# Reading a Nanobody Interface on a BMC Domain

## The target and the starting pose

The target is a BMC domain-containing protein from Lutispora, a member of the family that builds the shells of bacterial microcompartments.

Target sequence: MAGGALGLIEVVGLTTALAALDAACKNADVRLVGCEKVIGVDKAISITIEIAGQVAAVQSSVEAGEIAAKKVGKVIAVHVIPRPHEELEQIFMKFEEKYNQILLDNKIEEEK

The binder is a nanobody, numbered sequentially along the chain shown.

Starting nanobody: EVQLVESGGGLVQAGGSLRLSCVASGITVSDSSIAWYRQPPGNERDWVATIGPKFLLYADSVKGRFTVSRDNAKNTLYLQMNSLEPEDTATYYCWDISTFIWGQGTLVTVSS

Predicted structure:
């Protein structure tokens, strides 16, 4: 199965989202490519964690993230969306450009 | 047994800076996903920032003012807080995502 995928884990609450993200990233070779939040009328927060990688890695990591999230709170939905590898490379580059300053600062401080 | 100990809190004038420490034992901070949360007086805990092996995220309210870093030799996480505002007054906690262990907290008071 050549190619990659985009994995989505939609949960209620940031703490639940962080649990999902931690488990997903530790499970397989995937990378965070987005974190979108919506604050509802009742002040509940719906958060979608977006990860990308090869199809098998994303499938496994979405499953692991969902399991971890359910131990903490409510999971609304999970999705694995196949994507051509070329599209994923563009997504990776856009995400790295958006968060490059944060990653660079972290590396500099660790070297000191 | 995982333990997290925060320190560095105190009274500071608005516009000032303060650095908090979170010393970990029972886990290795470089392999861990650890979050900073804060609890303003009379309110719920709010997420501040999270550092993991593959990501570093900040709440919008602190982005550009707060910086998270690690000192792996000391197994310690830092929260550098600049341009402090009275709204930053809270007890600050670190939290290890995989074990759900919280520190005891350190109080930060920002006066106008």
């Amino acid at each position: 199965m050549a190619g990659g995928a985009l994995g989505l884990i939609e949960v209620v609450g940031l703490t639940t989202a962080l649990a999902a993200l931690d488990a997903a990233c530790k499970n397989a070779d995937v990378r965070l490519v987005g974190c979108e939040k919506v604050i509802g009328v009742d002040k509940a927060i719906s958060i979608t964690i977006e990860i990308a990688g090869q199809v098998a890695a994303v499938q496994s990591s979405v499953e692991a993230g969902e399991i971890a999230a359910k131990k903490v709170g409510k999971v609304i939905a999970v999705h694995v969306i196949p994507r051509p590898h070329e599209e994923l490379e563009q997504i990776f580059m856009k995400f790295e450009e958006k968060y490059n300053q944060i990653l660079l600062d972290n590396k500099i401080e660790e070297e000191k | 047994e995982v333990q997290l100990v925060e320190s560095g809190g105190g009274l500071v004038q608005a516009g000032g800076s303060l650095r908090l420490s979170c010393v970990a034992s029972g886990i290795t901070v470089s392999d861990s996903s650890i979050a900073w949360y804060r609890q303003p007086p009379g309110n719920e805990r709010d997420w501040v920032a999270t550092i993991g092996p593959k990501f570093l995220l900040y709440a919008d309210s602190v982005k550009g003012r707060f910086t998270v870093s690690r000192d792996n030799a000391k197994n310690t996480l830092y929260l550098q807080m600049n341009s402090l505002e009275p709204e930053d007054t809270a007890t600050y906690y670190c939290w290890d995502i995989s074990t759900f262990i919280w520190g005891q907290g350190t109080l930060v008071t920002v006066s106008s």

Nothing here has been measured in a laboratory: the structures are modelled, and each effect is called from how a structure prediction model scores the interface.

In the starting pose, the nanobody sits mainly on target helix residues from Leu14 to Lys26, plus neighbouring Leu32. Much of this surface is nonpolar, with Asp22 and Lys26 as charged spots. From CDR2, binder Phe55 rests against target Leu21 and Leu32, Leu57 against Leu32, and Thr50 against Leu18. Leu56 and Tyr58 meet target Ile102, while Lys54 hydrogen-bonds to the backbone of Cys25 and Ala28. From CDR3, Trp95 touches Thr15, Ile97 meets Leu18, Ala19 and Asp22, and Phe100 covers Val72. Ser33 in CDR1 hydrogen-bonds to Asp22. In the framework, Trp47 lies on Leu14 and Leu18, Tyr37 hydrogen-bonds to Thr15, and Ser69 to Glu109.

This design is the first incumbent. Each mutant is built from the incumbent of its moment and replaces it only if predicted to be better.

## CDR2 against the leucines

Checked in silico, K54Q/F55Y/Y58L looks like a severe binder downgrade. The model settles on no trustworthy pose, so the new contacts cannot be read. What is at stake is Lys54's backbone hydrogen bonds, Phe55's place on Leu21 and Leu32, and Tyr58's contact with Ile102. Tyrosine's added hydroxyl may sit poorly beside leucines, but the three mutations are not separated.

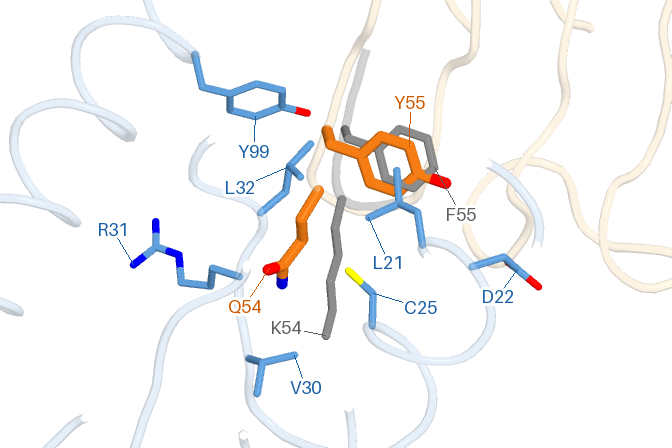
K54Q and F55Y near target Leu21, Cys25, Val30 and Leu32, with the old side chains gray, the new ones orange and the target's residues blue. Dashes in these pictures mark polar contacts in a single prediction; only those that persist from model to model count as bonds in the text.

The T50G/F55L/L57A mutant is predicted to lose a great deal of affinity for the target. Again no reliable pose emerges. In the incumbent, Thr50 touches Leu18, while Phe55 and Leu57 share Leu32. All three replacements are smaller, so lost nonpolar contact is a likely reason, though no single mutation can be blamed.

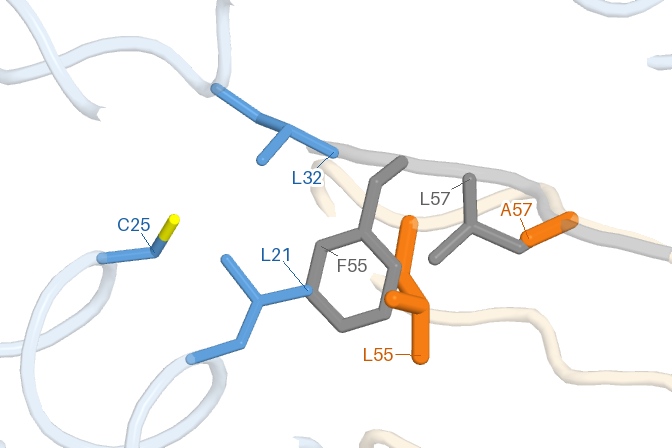
F55L and L57A beside target Leu21, Cys25 and Leu32, with the mutant laid onto the earlier pose.

## The tip of CDR2 and the centre of CDR3

Predicted affinity for the K54N/I97V mutant goes up, and both mutations carry forward. Asn54 now rests on Cys25 and hydrogen-bonds to the backbone of Val30, replacing Lys54's bonds to Cys25 and Ala28. Val97 keeps Leu18 and Asp22 but gives up Ala19. The pose shifts, and Tyr37 loses its bond to Thr15. Asparagine's shorter, uncharged side chain may suit this spot better, but the gain belongs to the pair.

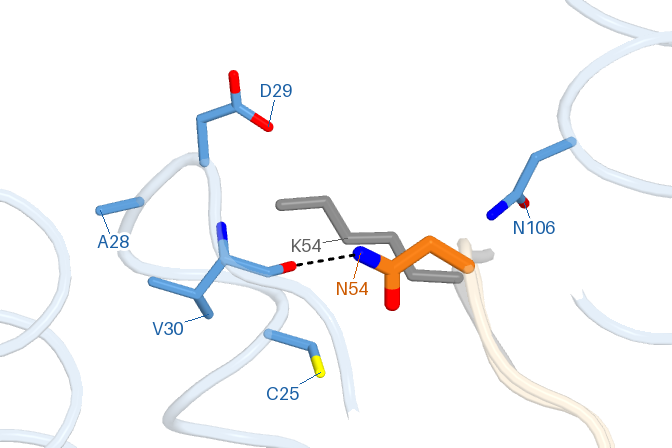
K54N near target Cys25, Ala28 and Val30.

Under T50S/S98A/F100W, the interface is expected to become weaker. Ser50 only grazes Leu18, Ala98 stays as loosely placed near Asp22 and Lys26 as Ser98 was, and Trp100 adds Thr15 to Val72. In the shifted pose Trp95 gains Leu18 and Val97 gains Ala19, while Phe55 loses Cys25. On balance, the contacts do not explain the drop.

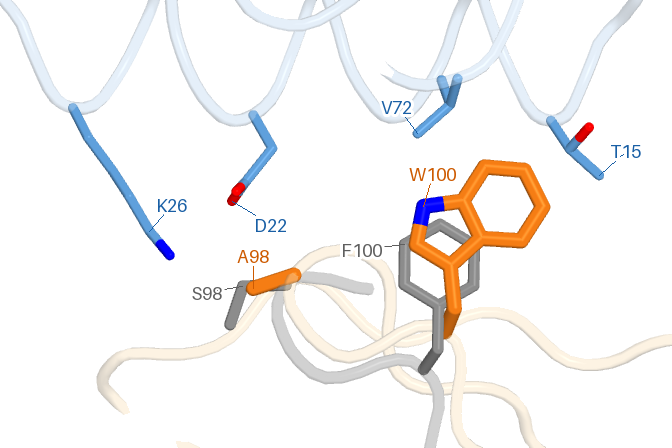
S98A and F100W near target Thr15, Asp22, Lys26 and Val72.

The S32F/F100W mutant is built from the same incumbent. Toward the target, it is predicted to be the weaker binder. Phe32 comes no closer to Lys26 than Ser32 did, and Trp100 again touches both Thr15 and Val72. Tryptophan's extra bulk may cost more than its added contact brings, but both mutants carrying F100W also carry other mutations.

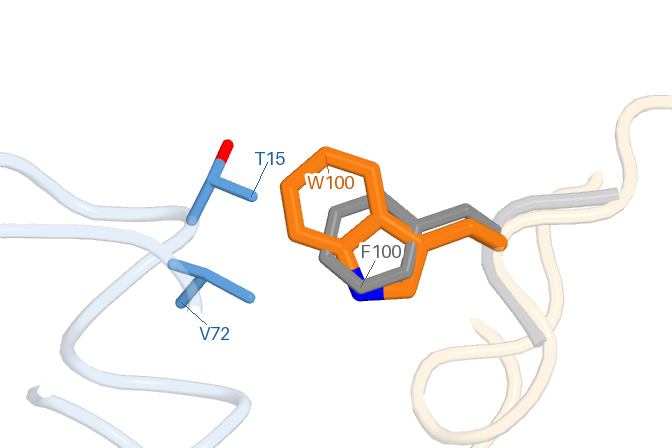
F100W beside target Thr15 and Val72.

## The CDR2 edge and the CDR1 tip

Checked in silico, D31E/L56V/Y58V looks like a wash, and the incumbent stays. Glu31 keeps Asp31's negative charge and its loose position near Lys26. Val56 still meets Ile102. Tyr58, which touched Gln101 in the incumbent, becomes a valine without steady target contact, while Tyr37 regains its hydrogen bond to Thr15. Small losses and gains may simply cancel.

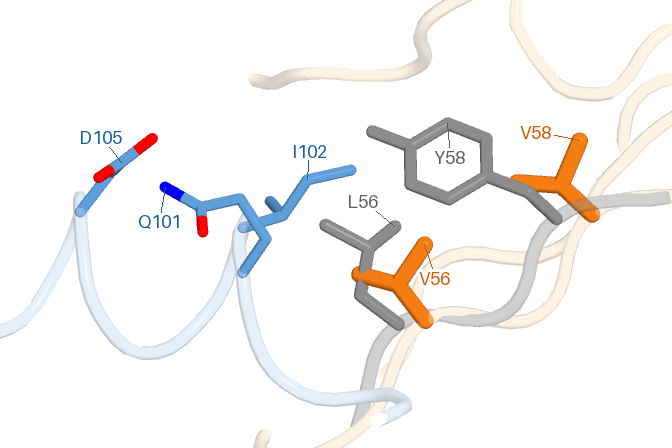
L56V and Y58V near target Gln101, Ile102 and Asp105.

The F55H/L56V/S98D mutant is predicted to lose much of its affinity for the target, and its pose is not trustworthy. Phe55 has been resting on Leu21, Cys25 and Leu32, where a more polar histidine is probably a poor replacement. L56V also appears in the neutral mutant above, which makes it a less likely culprit, though S98D remains unseparated.

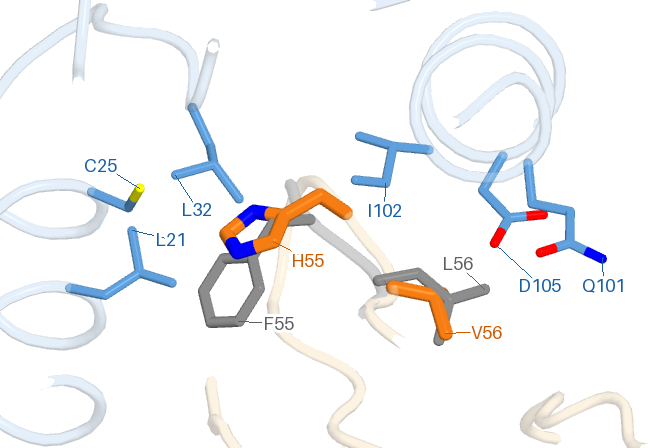
F55H and L56V near target Leu21, Cys25, Leu32 and Ile102, with the mutant laid onto the earlier pose.

## The polar patch at Asp22 and Lys26

Predicted affinity for the S33G/S98T mutant goes down sharply. Ser33 holds Asp22 through a hydrogen bond and close contact; Gly33, with no side chain to offer, lies only loosely near Asp22 and Lys26. Thr98 gains a hydrogen bond to Lys26, as does the backbone of Asp31, and Pro53 reaches Cys25. Losing the Ser33 bond may outweigh these gains.

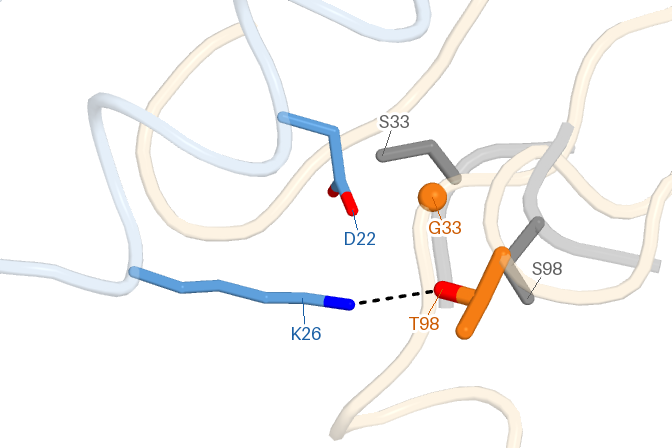
S33G and S98T near target Asp22 and Lys26.

Under N54L/S98R, the interface is expected to become far weaker, with no dependable pose. Asn54 has been bonding to the backbone of Val30, and leucine's side chain cannot hydrogen-bond. Arg98 also brings a positive charge to the neighbourhood of Lys26, so the two effects stay entangled.

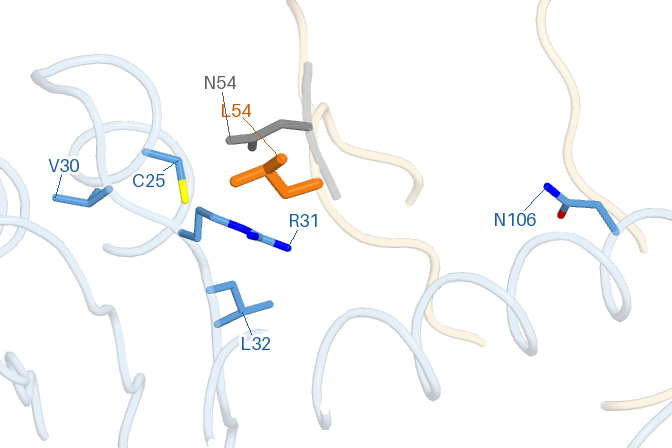
N54L near target Cys25, Val30 and Leu32.

The S32D/V97N mutant is built from the unchanged incumbent. Toward the target, it is predicted to be much the weaker binder, and the model commits to no pose. Val97 lies against Leu18 and Asp22, and a polar asparagine probably suits Leu18 badly. Asp32 would bring a negative charge near Lys26, but its own effect is hidden.

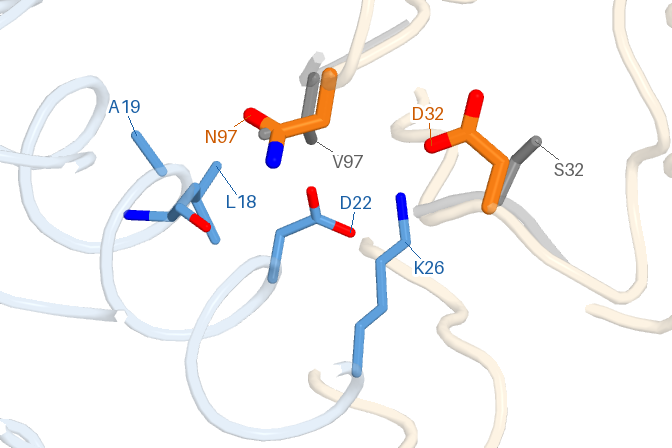
S32D and V97N near target Leu18, Ala19, Asp22 and Lys26, with the mutant laid onto the earlier pose.

## Back along CDR2

Checked in silico, P53R/N54L looks like a major binder downgrade, again without a usable pose. Pro53 rests on Lys26, where arginine would set one positive charge against another. N54L once more removes the side chain that bonds to Val30's backbone. Either change could contribute.

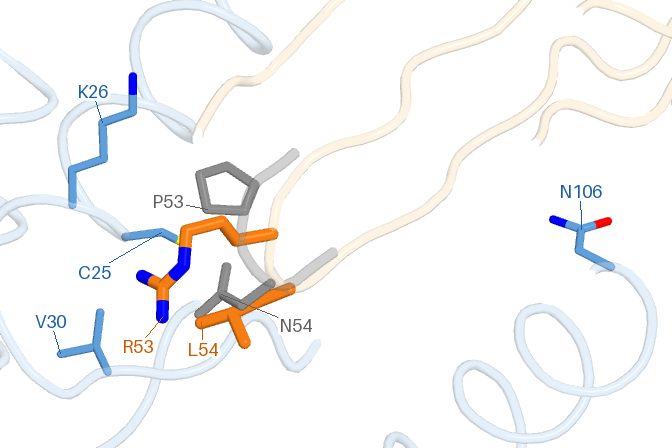
P53R and N54L near target Cys25, Lys26 and Val30.

The L56I/L57H/F100H mutant is predicted to lose affinity for the target by a wide margin. No pose can be relied on. Leu57 has been covering Leu32 and Phe100 covering Val72; histidine is more polar than either and likely fits these nonpolar neighbours less well. L56I changes only the shape of a nonpolar side chain facing Ile102, but it is not tested alone.

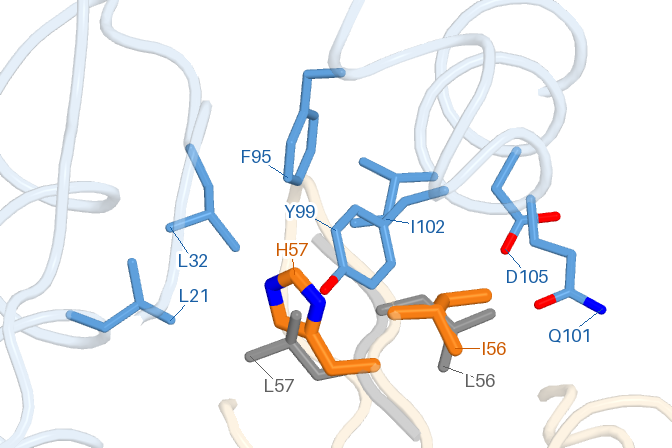
L56I and L57H near target Leu21, Leu32 and Ile102, with the mutant laid onto the earlier pose.

Predicted affinity for the S32N/N54S/F55S mutant goes down steeply, and the pose is lost. Phe55 has the most to lose: serine offers little nonpolar surface for Leu21, Cys25 and Leu32. Ser54 could still hydrogen-bond in principle, so its share, like that of Asn32, stays open.

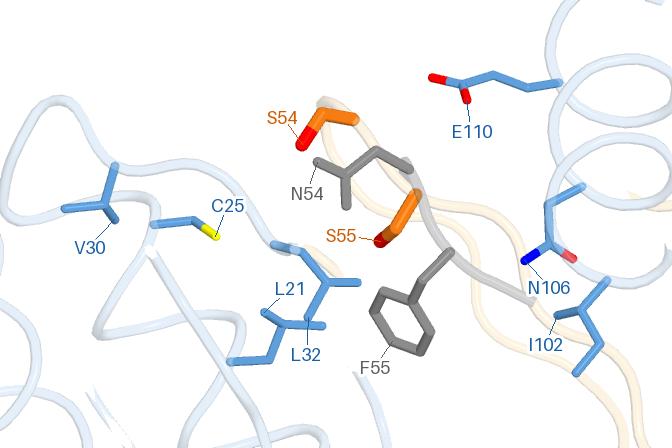
N54S and F55S near target Leu21, Cys25, Val30 and Leu32.

Under P53I/V97T, the interface is expected to become weaker. Ile53 touches Cys25 as well as Lys26. Thr97 trades Val97's contacts with Leu18 and Asp22 for a hydrogen bond to Asp22. Tyr37 bonds to Thr15 again, and the backbones of Asp31 and Ser33 bond to Lys26 and Asp22. Despite these added bonds the prediction falls, perhaps because Leu18 loses a nonpolar partner.

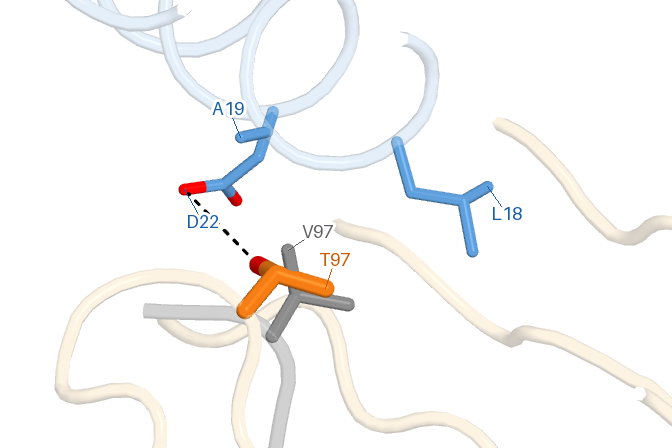
V97T near target Leu18, Ala19 and Asp22.

The P53I mutant is built from the same incumbent, with Val97 kept. Toward the target, it is predicted to be the stronger binder, and it becomes the incumbent. Ile53 again covers both Cys25 and Lys26, where Pro53 met only Lys26; the larger nonpolar contact is a plausible reason. As this mutation stands alone, the comparison also assigns the previous mutant's drop to V97T.

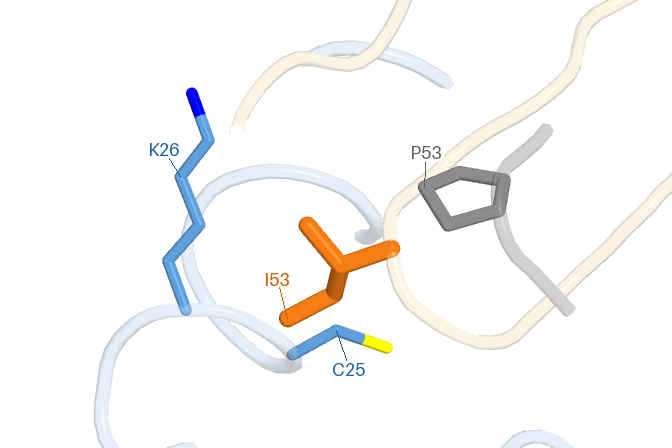
P53I beside target Cys25 and Lys26.

Checked in silico, I53V/N54F looks like a drastic binder downgrade, with no believable pose. Val53 is only slightly smaller than Ile53. Phe54 is the bigger change, since its side chain cannot replace asparagine's hydrogen bond to the backbone of Val30. That makes N54F the likelier cause, not a proven one.

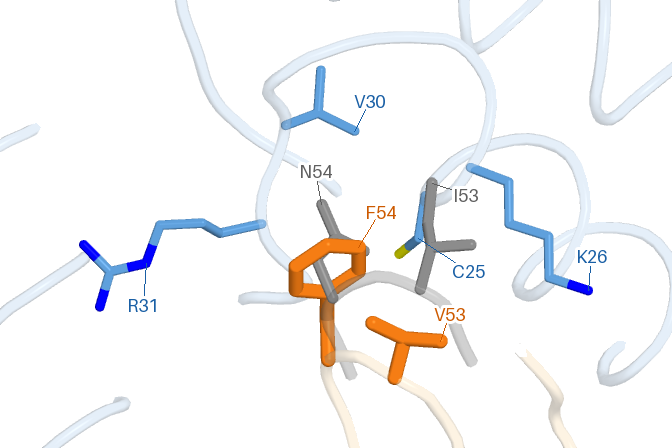
I53V and N54F near target Cys25, Lys26 and Val30.

The I53P/F55S/L57Y mutant is predicted to lose most of its advantage in affinity for the target, falling far behind the incumbent. The pose cannot be trusted. Pro53 merely restores an earlier residue, whereas Ser55 again strips the aromatic ring from beside Leu21, Cys25 and Leu32. Tyr57 replaces a leucine on Leu32, and its part is unresolved.

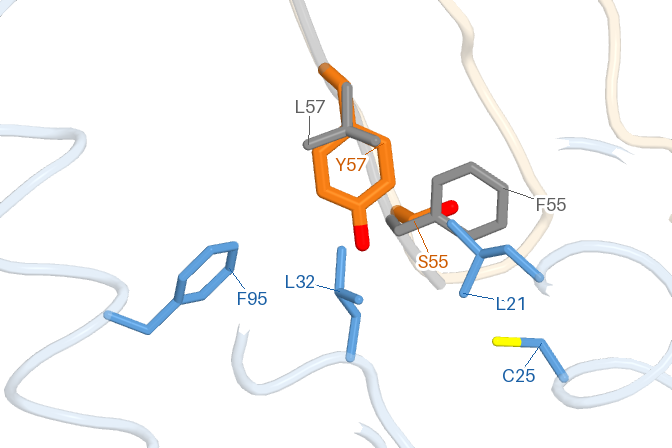
F55S and L57Y near target Leu21, Cys25 and Leu32, with the mutant laid onto the earlier pose.

## CDR1 and the outer turn of CDR2

Predicted affinity for the D31Y/S32A/Y58W mutant goes up, and all three mutations carry forward. Tyr31 lies firmly on Lys26, which Asp31 only skimmed. Ala32 stays loosely near Lys26, and Trp58 lightly meets Tyr99 and Ile102, where Tyr58 had no steady contact. Phe100 also gains Thr15. Tyr31's broader contact may help most, but the three are not separated.

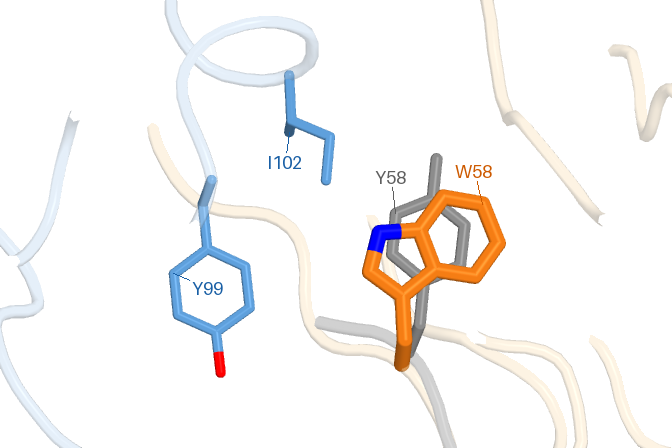
Y58W near target Tyr99 and Ile102, with the old binder laid onto the new pose.

Under G52A, the interface is expected to become far weaker, and the pose dissolves. Gly52 has no steady target contact, so contacts cannot explain the loss. Even a small added side chain may disturb the loop that presents its neighbours.

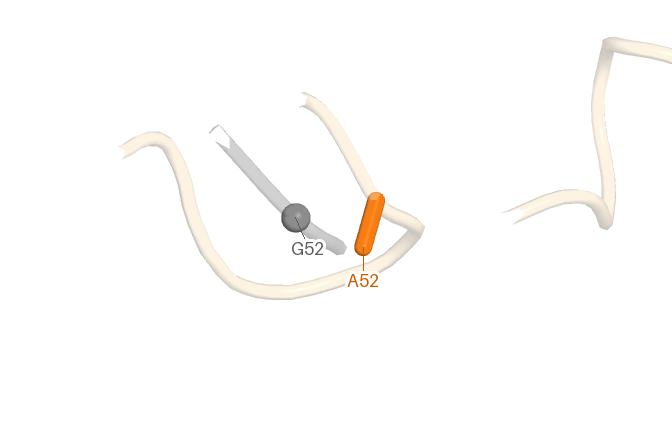
G52A in CDR2, with no target residue close enough to be drawn.

The incumbent therefore stands as the overall best, predicted to be far better than the start. It carries D31Y, S32A, P53I, K54N, Y58W and I97V.

Final nanobody: EVQLVESGGGLVQAGGSLRLSCVASGITVSYASIAWYRQPPGNERDWVATIGINFLLWADSVKGRFTVSRDNAKNTLYLQMNSLEPEDTATYYCWDVSTFIWGQGTLVTVSS

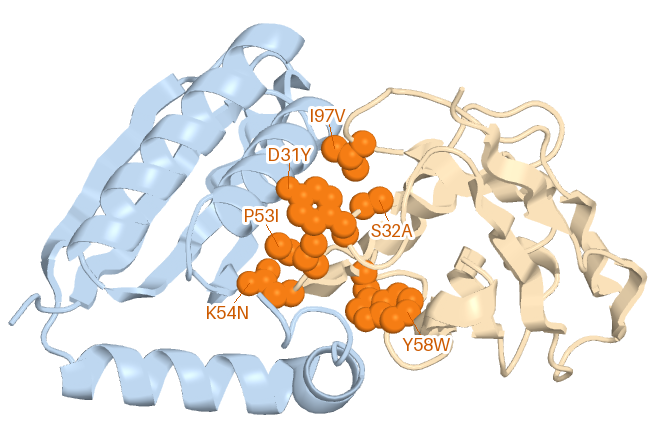
The whole final complex, with the target pale blue, the binder pale orange and the side chains that differ from the start as orange spheres.

## What this target wants from a binder

The predictions favor a nonpolar CDR2 face. Phe55 sits at its heart, on target Leu21, Cys25 and Leu32; every replacement tried there, whether tyrosine, leucine, histidine or serine, falls in a badly losing mutant, though always with company. Leu57 shows the same pattern. At position 53, isoleucine has the clearest support, because it wins alone by covering Cys25 and Lys26.

Position 54 favors a short polar side chain that can reach the backbone of Val30. Asparagine does this; leucine and phenylalanine cannot, and glutamine and serine also sit in losing mutants, for reasons left unclear.

In CDR3, position 97 favors a compact nonpolar residue on Leu18. Valine serves, threonine costs affinity in a near-direct comparison, and asparagine fares badly in a pair. Phe100 is best left on Val72 and Thr15, since tryptophan and histidine appear only in losing mutants.

Around the charged spots, Ser33 is worth keeping for Asp22, and an aromatic residue at position 31 seems to suit Lys26. Added positive charge near Lys26 is best avoided, on suggestive evidence only. Position 58 looks more forgiving: valine is part of a neutral mutant and tryptophan of a better one. Finally, Gly52 should stay glycine, a reminder that a residue can matter without touching the target.